The target is a MoaD/ThiS family protein from Actinomycetota.

Target sequence: MQVKVHFVGMFKHHTKDAEKEYELREEATVGELLLAVGRDYGRRLPEQMWDAAGERFHPTISAVRKGSTALESEEQLKEGDEIYIFTRMAGG

Starting binder sequence: SLEDLEDVPVTIEVNGKTYTVDAPGRDPDRPDREILPAYFPGKNGIVQIYVIAYPPKDVDDEYDDYQVKQTVRVDEDGKITVLGIREQ

Computed backbone of the complex, before any changes:
Amino acid sequence: MQVKVHFVGMFKHHTKDAEKEYELREEATVGELLLAVGRDYGRRLPEQMWDAAGERFHPTISAVRKGSTALESEEQLKEGDEIYIFTRMAGG
Amino acid sequence: SLEDLEDVPVTIEVNGKTYTVDAPGRDPDRPDREILPAYFPGKNGIVQIYVIAYPPKDVDDEYDDYQVKQTVRVDEDGKITVLGIREQ
Repeated sequence: MQVKVHFVGMFKHHTKDAEKEYELREEATVGELLLAVGRDYGRRLPEQMWDAAGERFHPTISAVRKGSTALESEEQLKEGDEIYIFTRMAGG
Repeated sequence: SLEDLEDVPVTIEVNGKTYTVDAPGRDPDRPDREILPAYFPGKNGIVQIYVIAYPPKDVDDEYDDYQVKQTVRVDEDGKITVLGIREQ
């Protein structure tokens, strides 16, 4: 299953890539995608964004389909999904 | 600045009902920016609406990204109250 990730804002500033394609197992979740992204780019990310020891993003790192509500970690991806990853501003 | 931004219509869903909310986000001085709307529902009818503006992928302008967070409340009657707006 192919999924395209778009890196937006501060996230793009660290990854130095605008996008990356991922080959995932059928029925893979958003959480599995984020794990793959973190393993690929974690060394370029500040520790405030990516916890290398725990292999998880800070909760302000968000994944969405364009124009939709934020995706939960357990949500299943679909073939050809385009997922936008960005950092929400804290507070408020 | 926030007052210079034009509204972006953002469609949200709260308790099975769909609403269109105007959220500041488009800079008329930067018409080439891609617009990414997103929203995060919370408790008690609170919704955080984000409009992220970023350069097209072929433009190396990493310092010109911005985002606007608008917090609204949708009450039981469907009335939408803006609680706050912040720009980063």

All structures and binding changes described here are computational predictions, not experimental observations.

## Trial 1: V59S

Predicted binding is improved by V59S. The valine, in a binder loop, only grazes target K12, and the serine has no persistent partner on the target. Elsewhere, binder R86 loses its contact with target M89. A small polar residue may suit an exposed loop better than a hydrophobic one, but the contacts do not explain the gain. This variant becomes the reference.

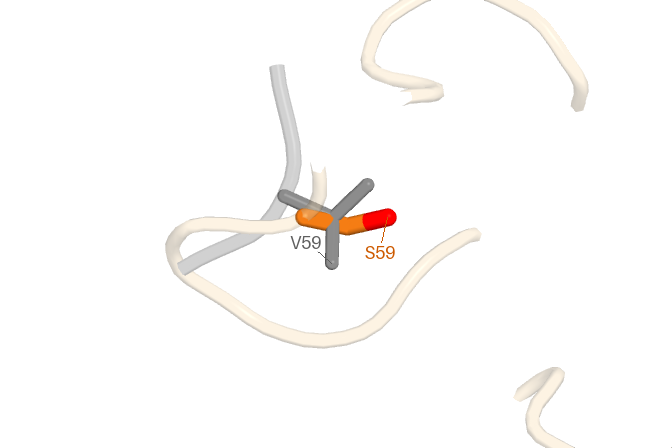
V59S in close-up, with the old side chain gray and the new one orange; target residues, blue in these views, are too distant to appear here. The close-ups each come from a single predicted structure, whose polar contacts are dashed; the description keeps to bonds found in a majority of the models.

## Trial 2: K69A

K69A is predicted to be neutral. On binder strand 5, the lysine lies against target M89 and G92 and hydrogen-bonds to the backbone of G91. Alanine gives up these interactions, which suggests that the lysine brings little net benefit at the target's C-terminal tail. The reference keeps K69.

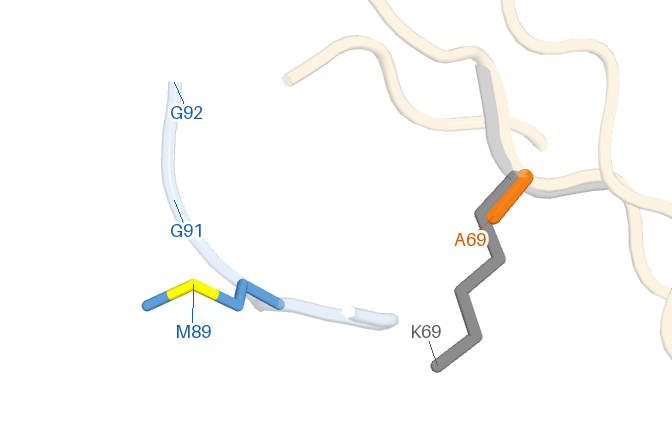
K69A, shown with target M89, G91 and G92.

## Trial 3: Q88Y

With Q88Y, predicted affinity is essentially unchanged. The glutamine on binder strand 6 touches target M89, and the larger tyrosine reaches A90 as well. Binder L36 and P37 gain contacts with target V8 and K66, respectively, while binder K69 loses target M89. More aromatic surface against the tail appears to offer no net advantage, and the substitution is not kept.

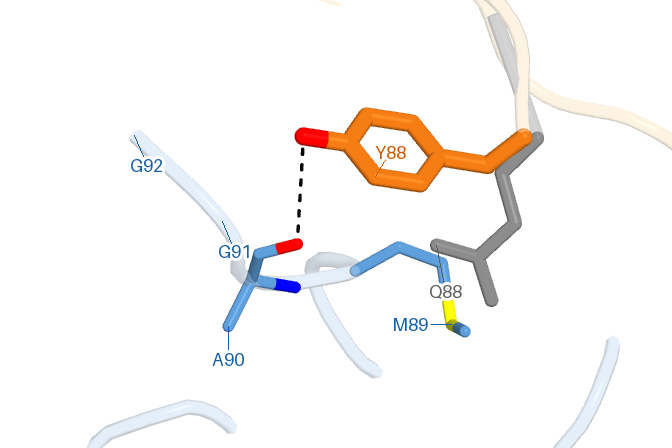
Q88Y beside target residues M89 to G92.

## Trial 4: L36W

L36W is strongly disfavored by the calculation. The leucine on binder strand 3 sits among target V64, K66, Y84 and F86, a largely hydrophobic site. Tryptophan retains K66 and Y84 but exchanges V64 and F86 for R65 and G67. Among other changes, binder D65 loses its hydrogen bond to target H13. The indole is probably too bulky to occupy the leucine's place.

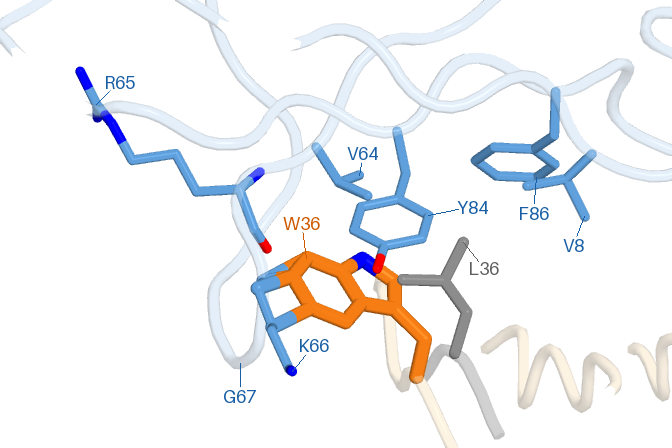
L36W amid target V8, V64, R65, K66, G67, Y84 and F86.

## Trial 5: L36Y

Predicted affinity decreases sharply with L36Y. The tyrosine touches target K66 and Y84 and hydrogen-bonds to the latter, but lacks the leucine's contacts with V64 and F86. The backbone hydrogen bonds from binder P37 and Y39 to target G67 and S68 also disappear. The ring seems to pry strand 3 from its partner segment, a cost that the new polar bond does not offset. L36 stays.

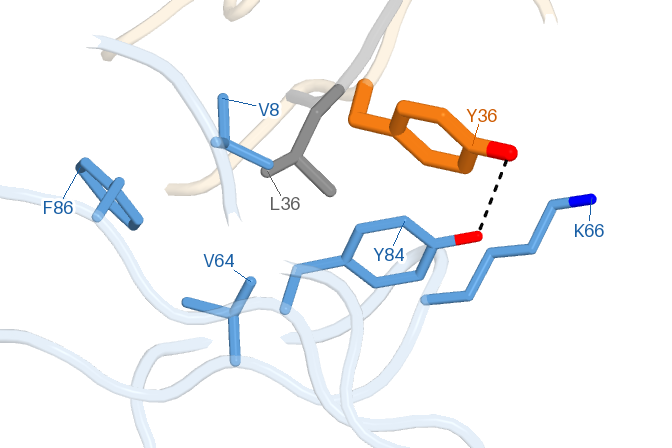
L36Y with target V8, V64, K66, Y84 and F86.

## Trial 6: A38D

The predicted effect of A38D is strongly negative. The alanine on binder strand 3 rests against target V64, whereas the aspartate hydrogen-bonds to S62 and touches F86. The binder changes position, and its backbone pairing with target G67 and S68 is lost. A carboxylate is costly to remove from water and is probably ill suited to this tight, nonpolar space. The reference is unchanged.

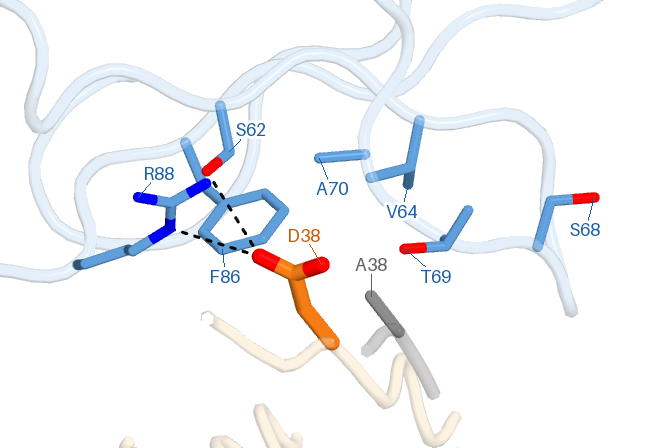
A38D and its target surroundings, including S62, V64 and F86.

## Trial 7: A38Y

A38Y is predicted to be highly deleterious. Tyrosine preserves the alanine's contact with target V64 and adds F86, but binder F40 loses target S62 and F86, and binder Y50 loses target R88. The large ring apparently crowds out its neighbors. Together with the aspartate result, this suggests that position 38 needs a small, uncharged side chain, and alanine is retained.

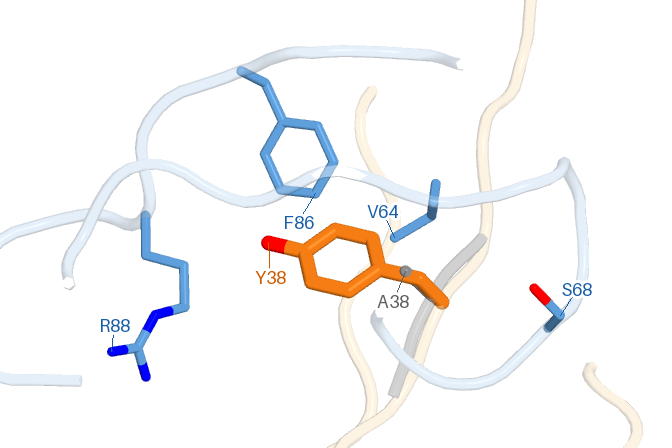
A38Y next to target V64, S68, F86 and R88.

## Trial 8: D65L

D65L reduces predicted binding. The aspartate, in a binder loop, lies against target G9 and hydrogen-bonds to H13. Leucine touches target V8 and G9 but cannot form a side-chain hydrogen bond. New contacts elsewhere, including binder E62 with target H13 and binder Y63 with target M10, do not compensate. This site may prefer a polar group to added hydrophobic surface, and the aspartate is kept.

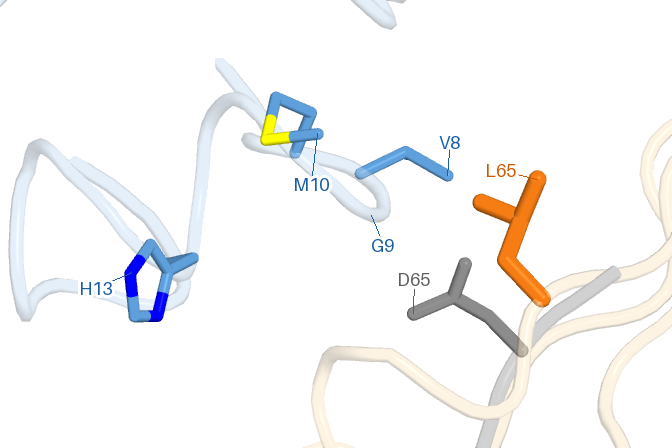
D65L facing target V8, G9, M10 and H13.

## Trial 9: Y50F

Y50F leaves predicted affinity about where it was. Removing the hydroxyl from this residue on binder strand 4 eliminates a hydrogen bond to the backbone of target M89, while the ring stays against target R88. The hydroxyl thus seems dispensable, perhaps because water can satisfy the same backbone group. The substitution is not carried forward.

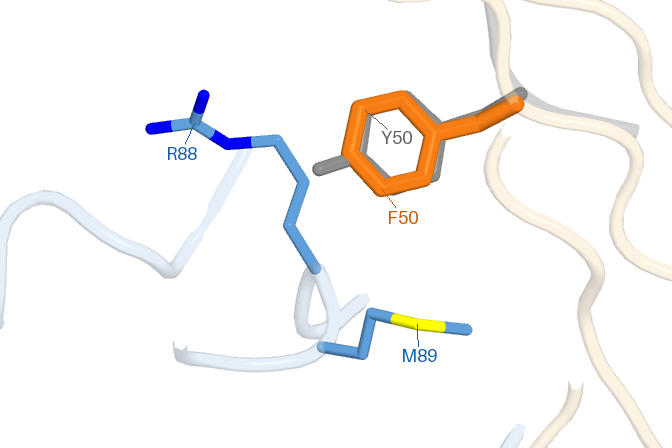
Y50F alongside target R88 and M89.

## Trial 10: L36F

Predicted binding is greatly reduced by L36F. Phenylalanine maintains the leucine's contacts with target V64 and Y84 but not those with K66 and F86. The binder settles in a different position, without its backbone hydrogen bonds to target G67 and S68. Since even a wholly nonpolar ring is poorly tolerated, size and shape are the likely problem for the aromatic residues here. The reference retains leucine.

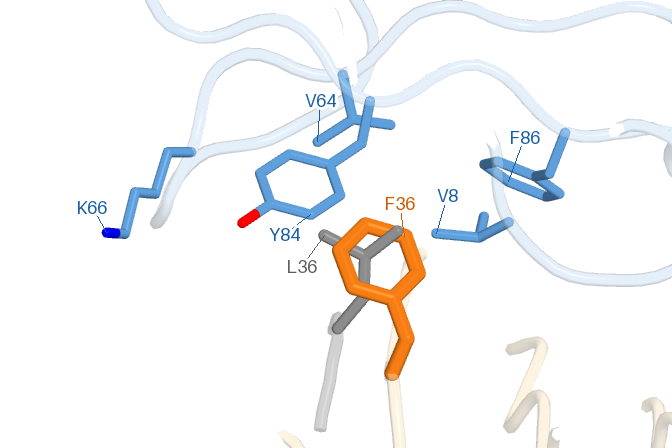
L36F among target V8, V64, K66, Y84 and F86.

## Trial 11: K69M

K69M is favored by the calculation. Methionine keeps the lysine's contacts with target M89 and G92, without the hydrogen bond to G91. Binder P37 gains target K66 and binder Y50 gains target F86, while binder Q67 loses a hydrogen bond to the M89 backbone.

Given the neutral result for alanine, one reading is that a long nonpolar chain helps here and that lysine's charge cancels the benefit. The reference is now V59S+K69M.

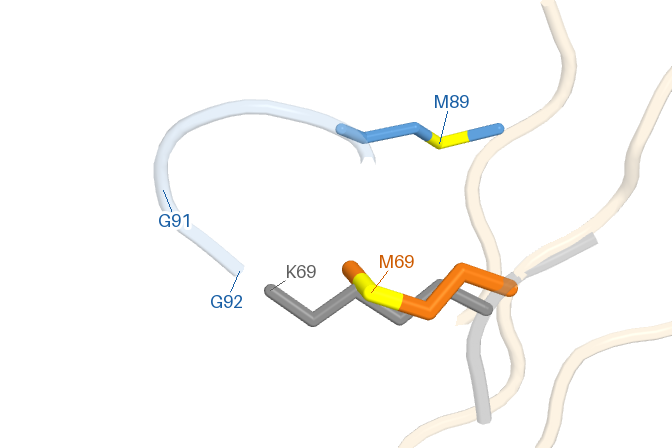
K69M against target M89, G91 and G92.

## Trial 12: D65A

Predicted affinity decreases with D65A. The aspartate contacts target G9 and H13 and hydrogen-bonds to H13, whereas alanine makes only marginal contact with G9. The backbone of binder Y63 also loses its hydrogen bond to target H13. Both a small and a larger nonpolar replacement are disfavored, which points to a role for the carboxylate. D65 remains in place.

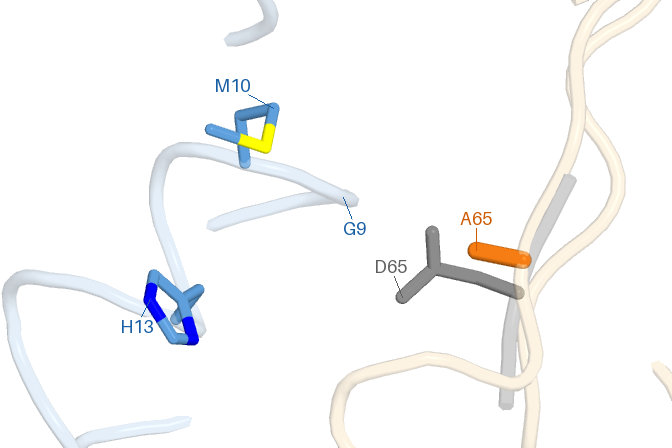
D65A near target G9, M10 and H13.

## Trial 13: L36E

L36E is predicted to be deleterious, although less so than the aromatic substitutions were. Glutamate touches target K66 and Y84 and hydrogen-bonds to the G67 backbone, but leaves V64 and F86. Its flexible chain may be easier to accommodate than a ring, while its charge is a poor match for the hydrophobic site. Every replacement tried here loses leucine's contact with target F86, and none is adopted.

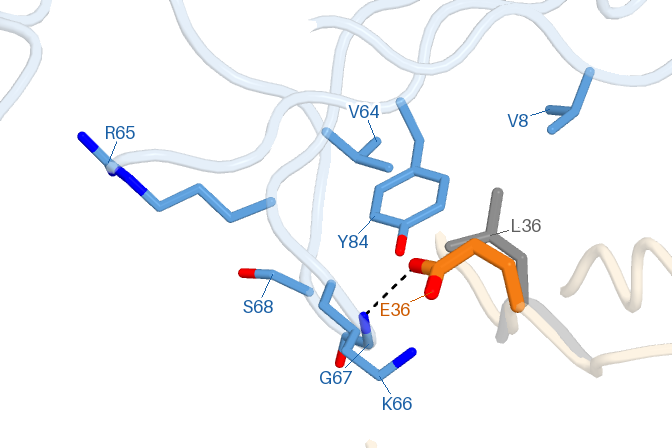
L36E with nearby target residues, including V64, K66, G67 and Y84.

## Trial 14: K57D

The predicted effect of K57D is negligible. The lysine, in a binder loop, forms a salt bridge with target E19, and aspartate instead puts a like charge near that residue. Tolerance of this reversal suggests that the pair contributes little, as is common for solvent-exposed salt bridges. Binder D65 also exchanges its hydrogen bond to target H13 for one to the G9 backbone. The reference keeps K57.

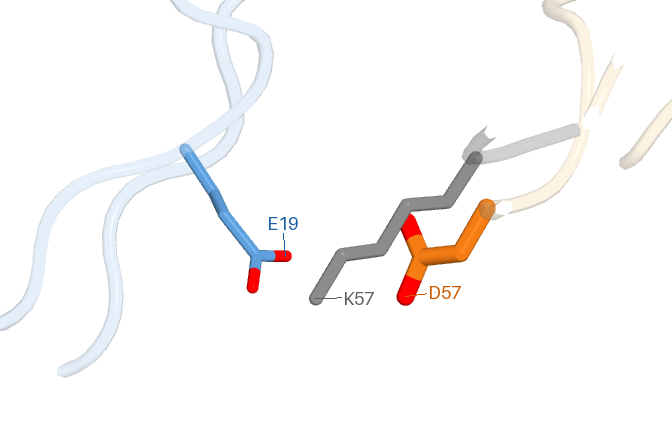
K57D opposite target E19.

## Trial 15: Y50F

Y50F, now in the V59S+K69M background, is again predicted to be neutral. The ring still contacts target F86 and R88, and the hydrogen bond to the M89 backbone is again removed. Binder Q67 and M69 lose contact with target M89, while binder A38 gains target F86 and binder Y63 gains target K16. The hydroxyl appears optional in both backgrounds, and the reference is unchanged.

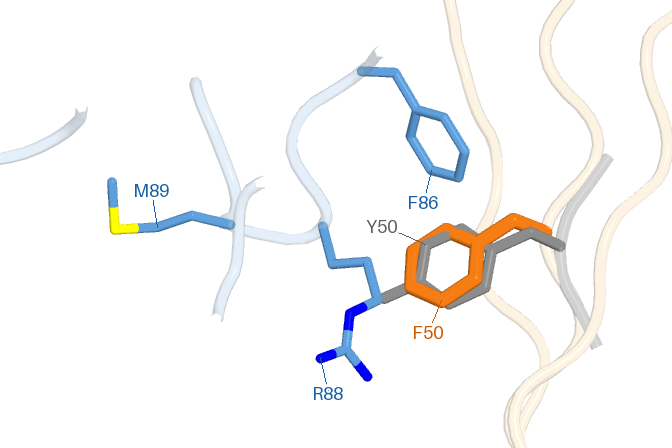
Y50F beside target F86, R88 and M89.

## Trial 16: Q67S

Predicted affinity increases with Q67S. The glutamine on binder strand 5 touches target M89 and hydrogen-bonds to the T87 backbone, whereas serine only brushes G9 and M89. Binder Y54 gains contact with target Y84, and binder Y63 gains a hydrogen bond to the target K16 backbone. The salt bridge to target E19 and the bond between binder D65 and target H13 are lost.

A shorter side chain may let the surfaces settle together, although the contacts give no clear explanation. The reference becomes V59S+Q67S+K69M.

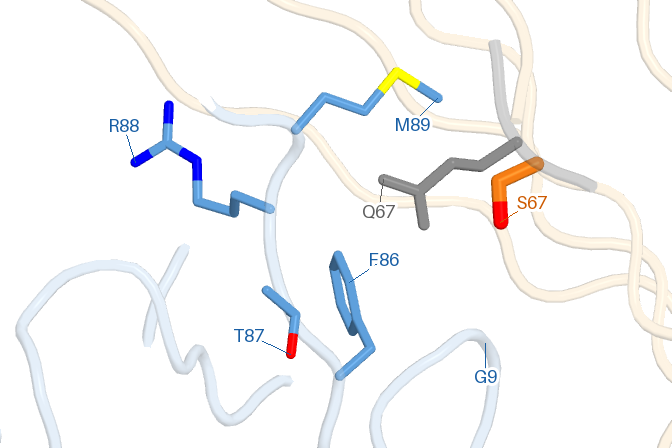
Q67S with target G9, F86, T87, R88 and M89.

## Trial 17: F40Y

F40Y is heavily disfavored by the calculation. The phenylalanine on binder strand 3 is surrounded by target S62, V64, A70, F86 and R88, of which tyrosine retains only A70 and R88. Binder L36 also loses target F86, and binder Q48 no longer hydrogen-bonds to target R88. The pocket probably has no room for a hydroxyl, so that the ring is displaced. F40 is kept.

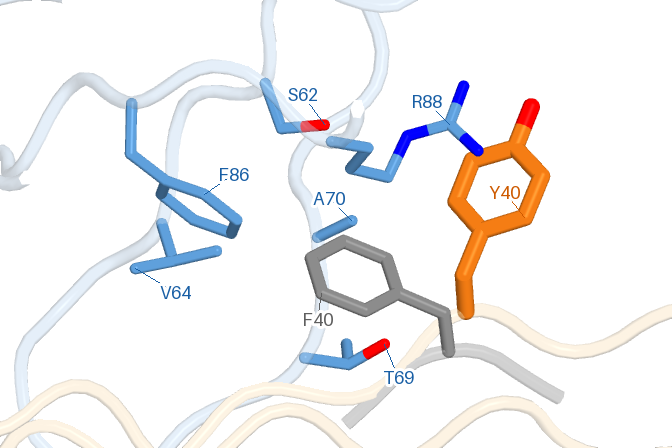
F40Y among target S62, V64, T69, A70, F86 and R88.

## Trial 18: Y39H

Y39H lowers predicted affinity. Histidine preserves the hydrogen bonds from this part of the strand 3 backbone to target S68 and T69, but loses the tyrosine's packing against those residues. A new bond from binder Q48 to the target G92 backbone does not make up the difference. The smaller, more polar ring probably covers this surface less well, and the substitution is not adopted.

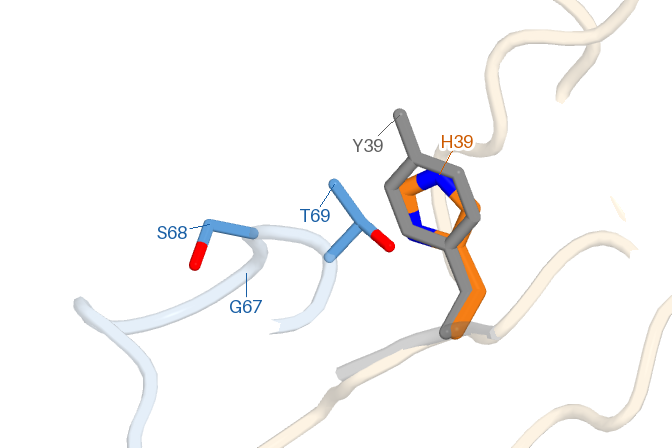
Y39H along target G67, S68 and T69.

## Final design

The best design is V59S+Q67S+K69M. Its predicted binding is much improved over that of the starting binder, and its interface is modelled with confidence.

Final binder sequence: SLEDLEDVPVTIEVNGKTYTVDAPGRDPDRPDREILPAYFPGKNGIVQIYVIAYPPKDSDDEYDDYSVMQTVRVDEDGKITVLGIREQ

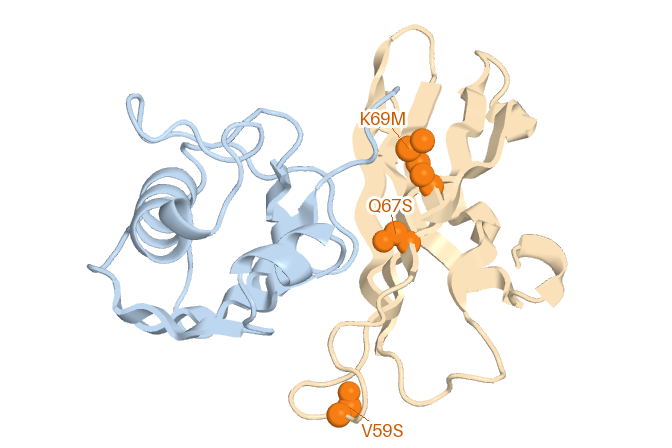
The final complex, with the target pale blue, the binder pale orange and the side chains that differ from the start as orange spheres.

## What the predictions favor

Binder positions 36 to 40 carry the interface, pairing through the backbone with target G67 and S68 and covering the hydrophobic surface around target V64, Y84 and F86. The predictions favor leucine at 36, a small nonpolar residue at 38, tyrosine over histidine at 39 and phenylalanine over tyrosine at 40. Binder Y50, I52 and Y54 extend this surface toward target R88 and V8. Tyrosine and phenylalanine perform alike at 50, while 52 and 54 are untested.

Around this core, aspartate is preferred to nonpolar residues at binder position 65, where it finally hydrogen-bonds to the target G9 backbone and forms a salt bridge with target K12. Methionine is favored at 69, against target M89, and serine at 59 and 67, although neither serine engages the target appreciably. Reversing the charge at 57 or adding a ring at 88 makes little predicted difference.

The changes to avoid are aromatic rings or negative charge at binder positions 36 and 38, a hydroxyl on the ring at 40, and removal of the carboxylate at 65. In these predictions, a new hydrogen bond does not repay the loss of a close fit against target V64 and F86.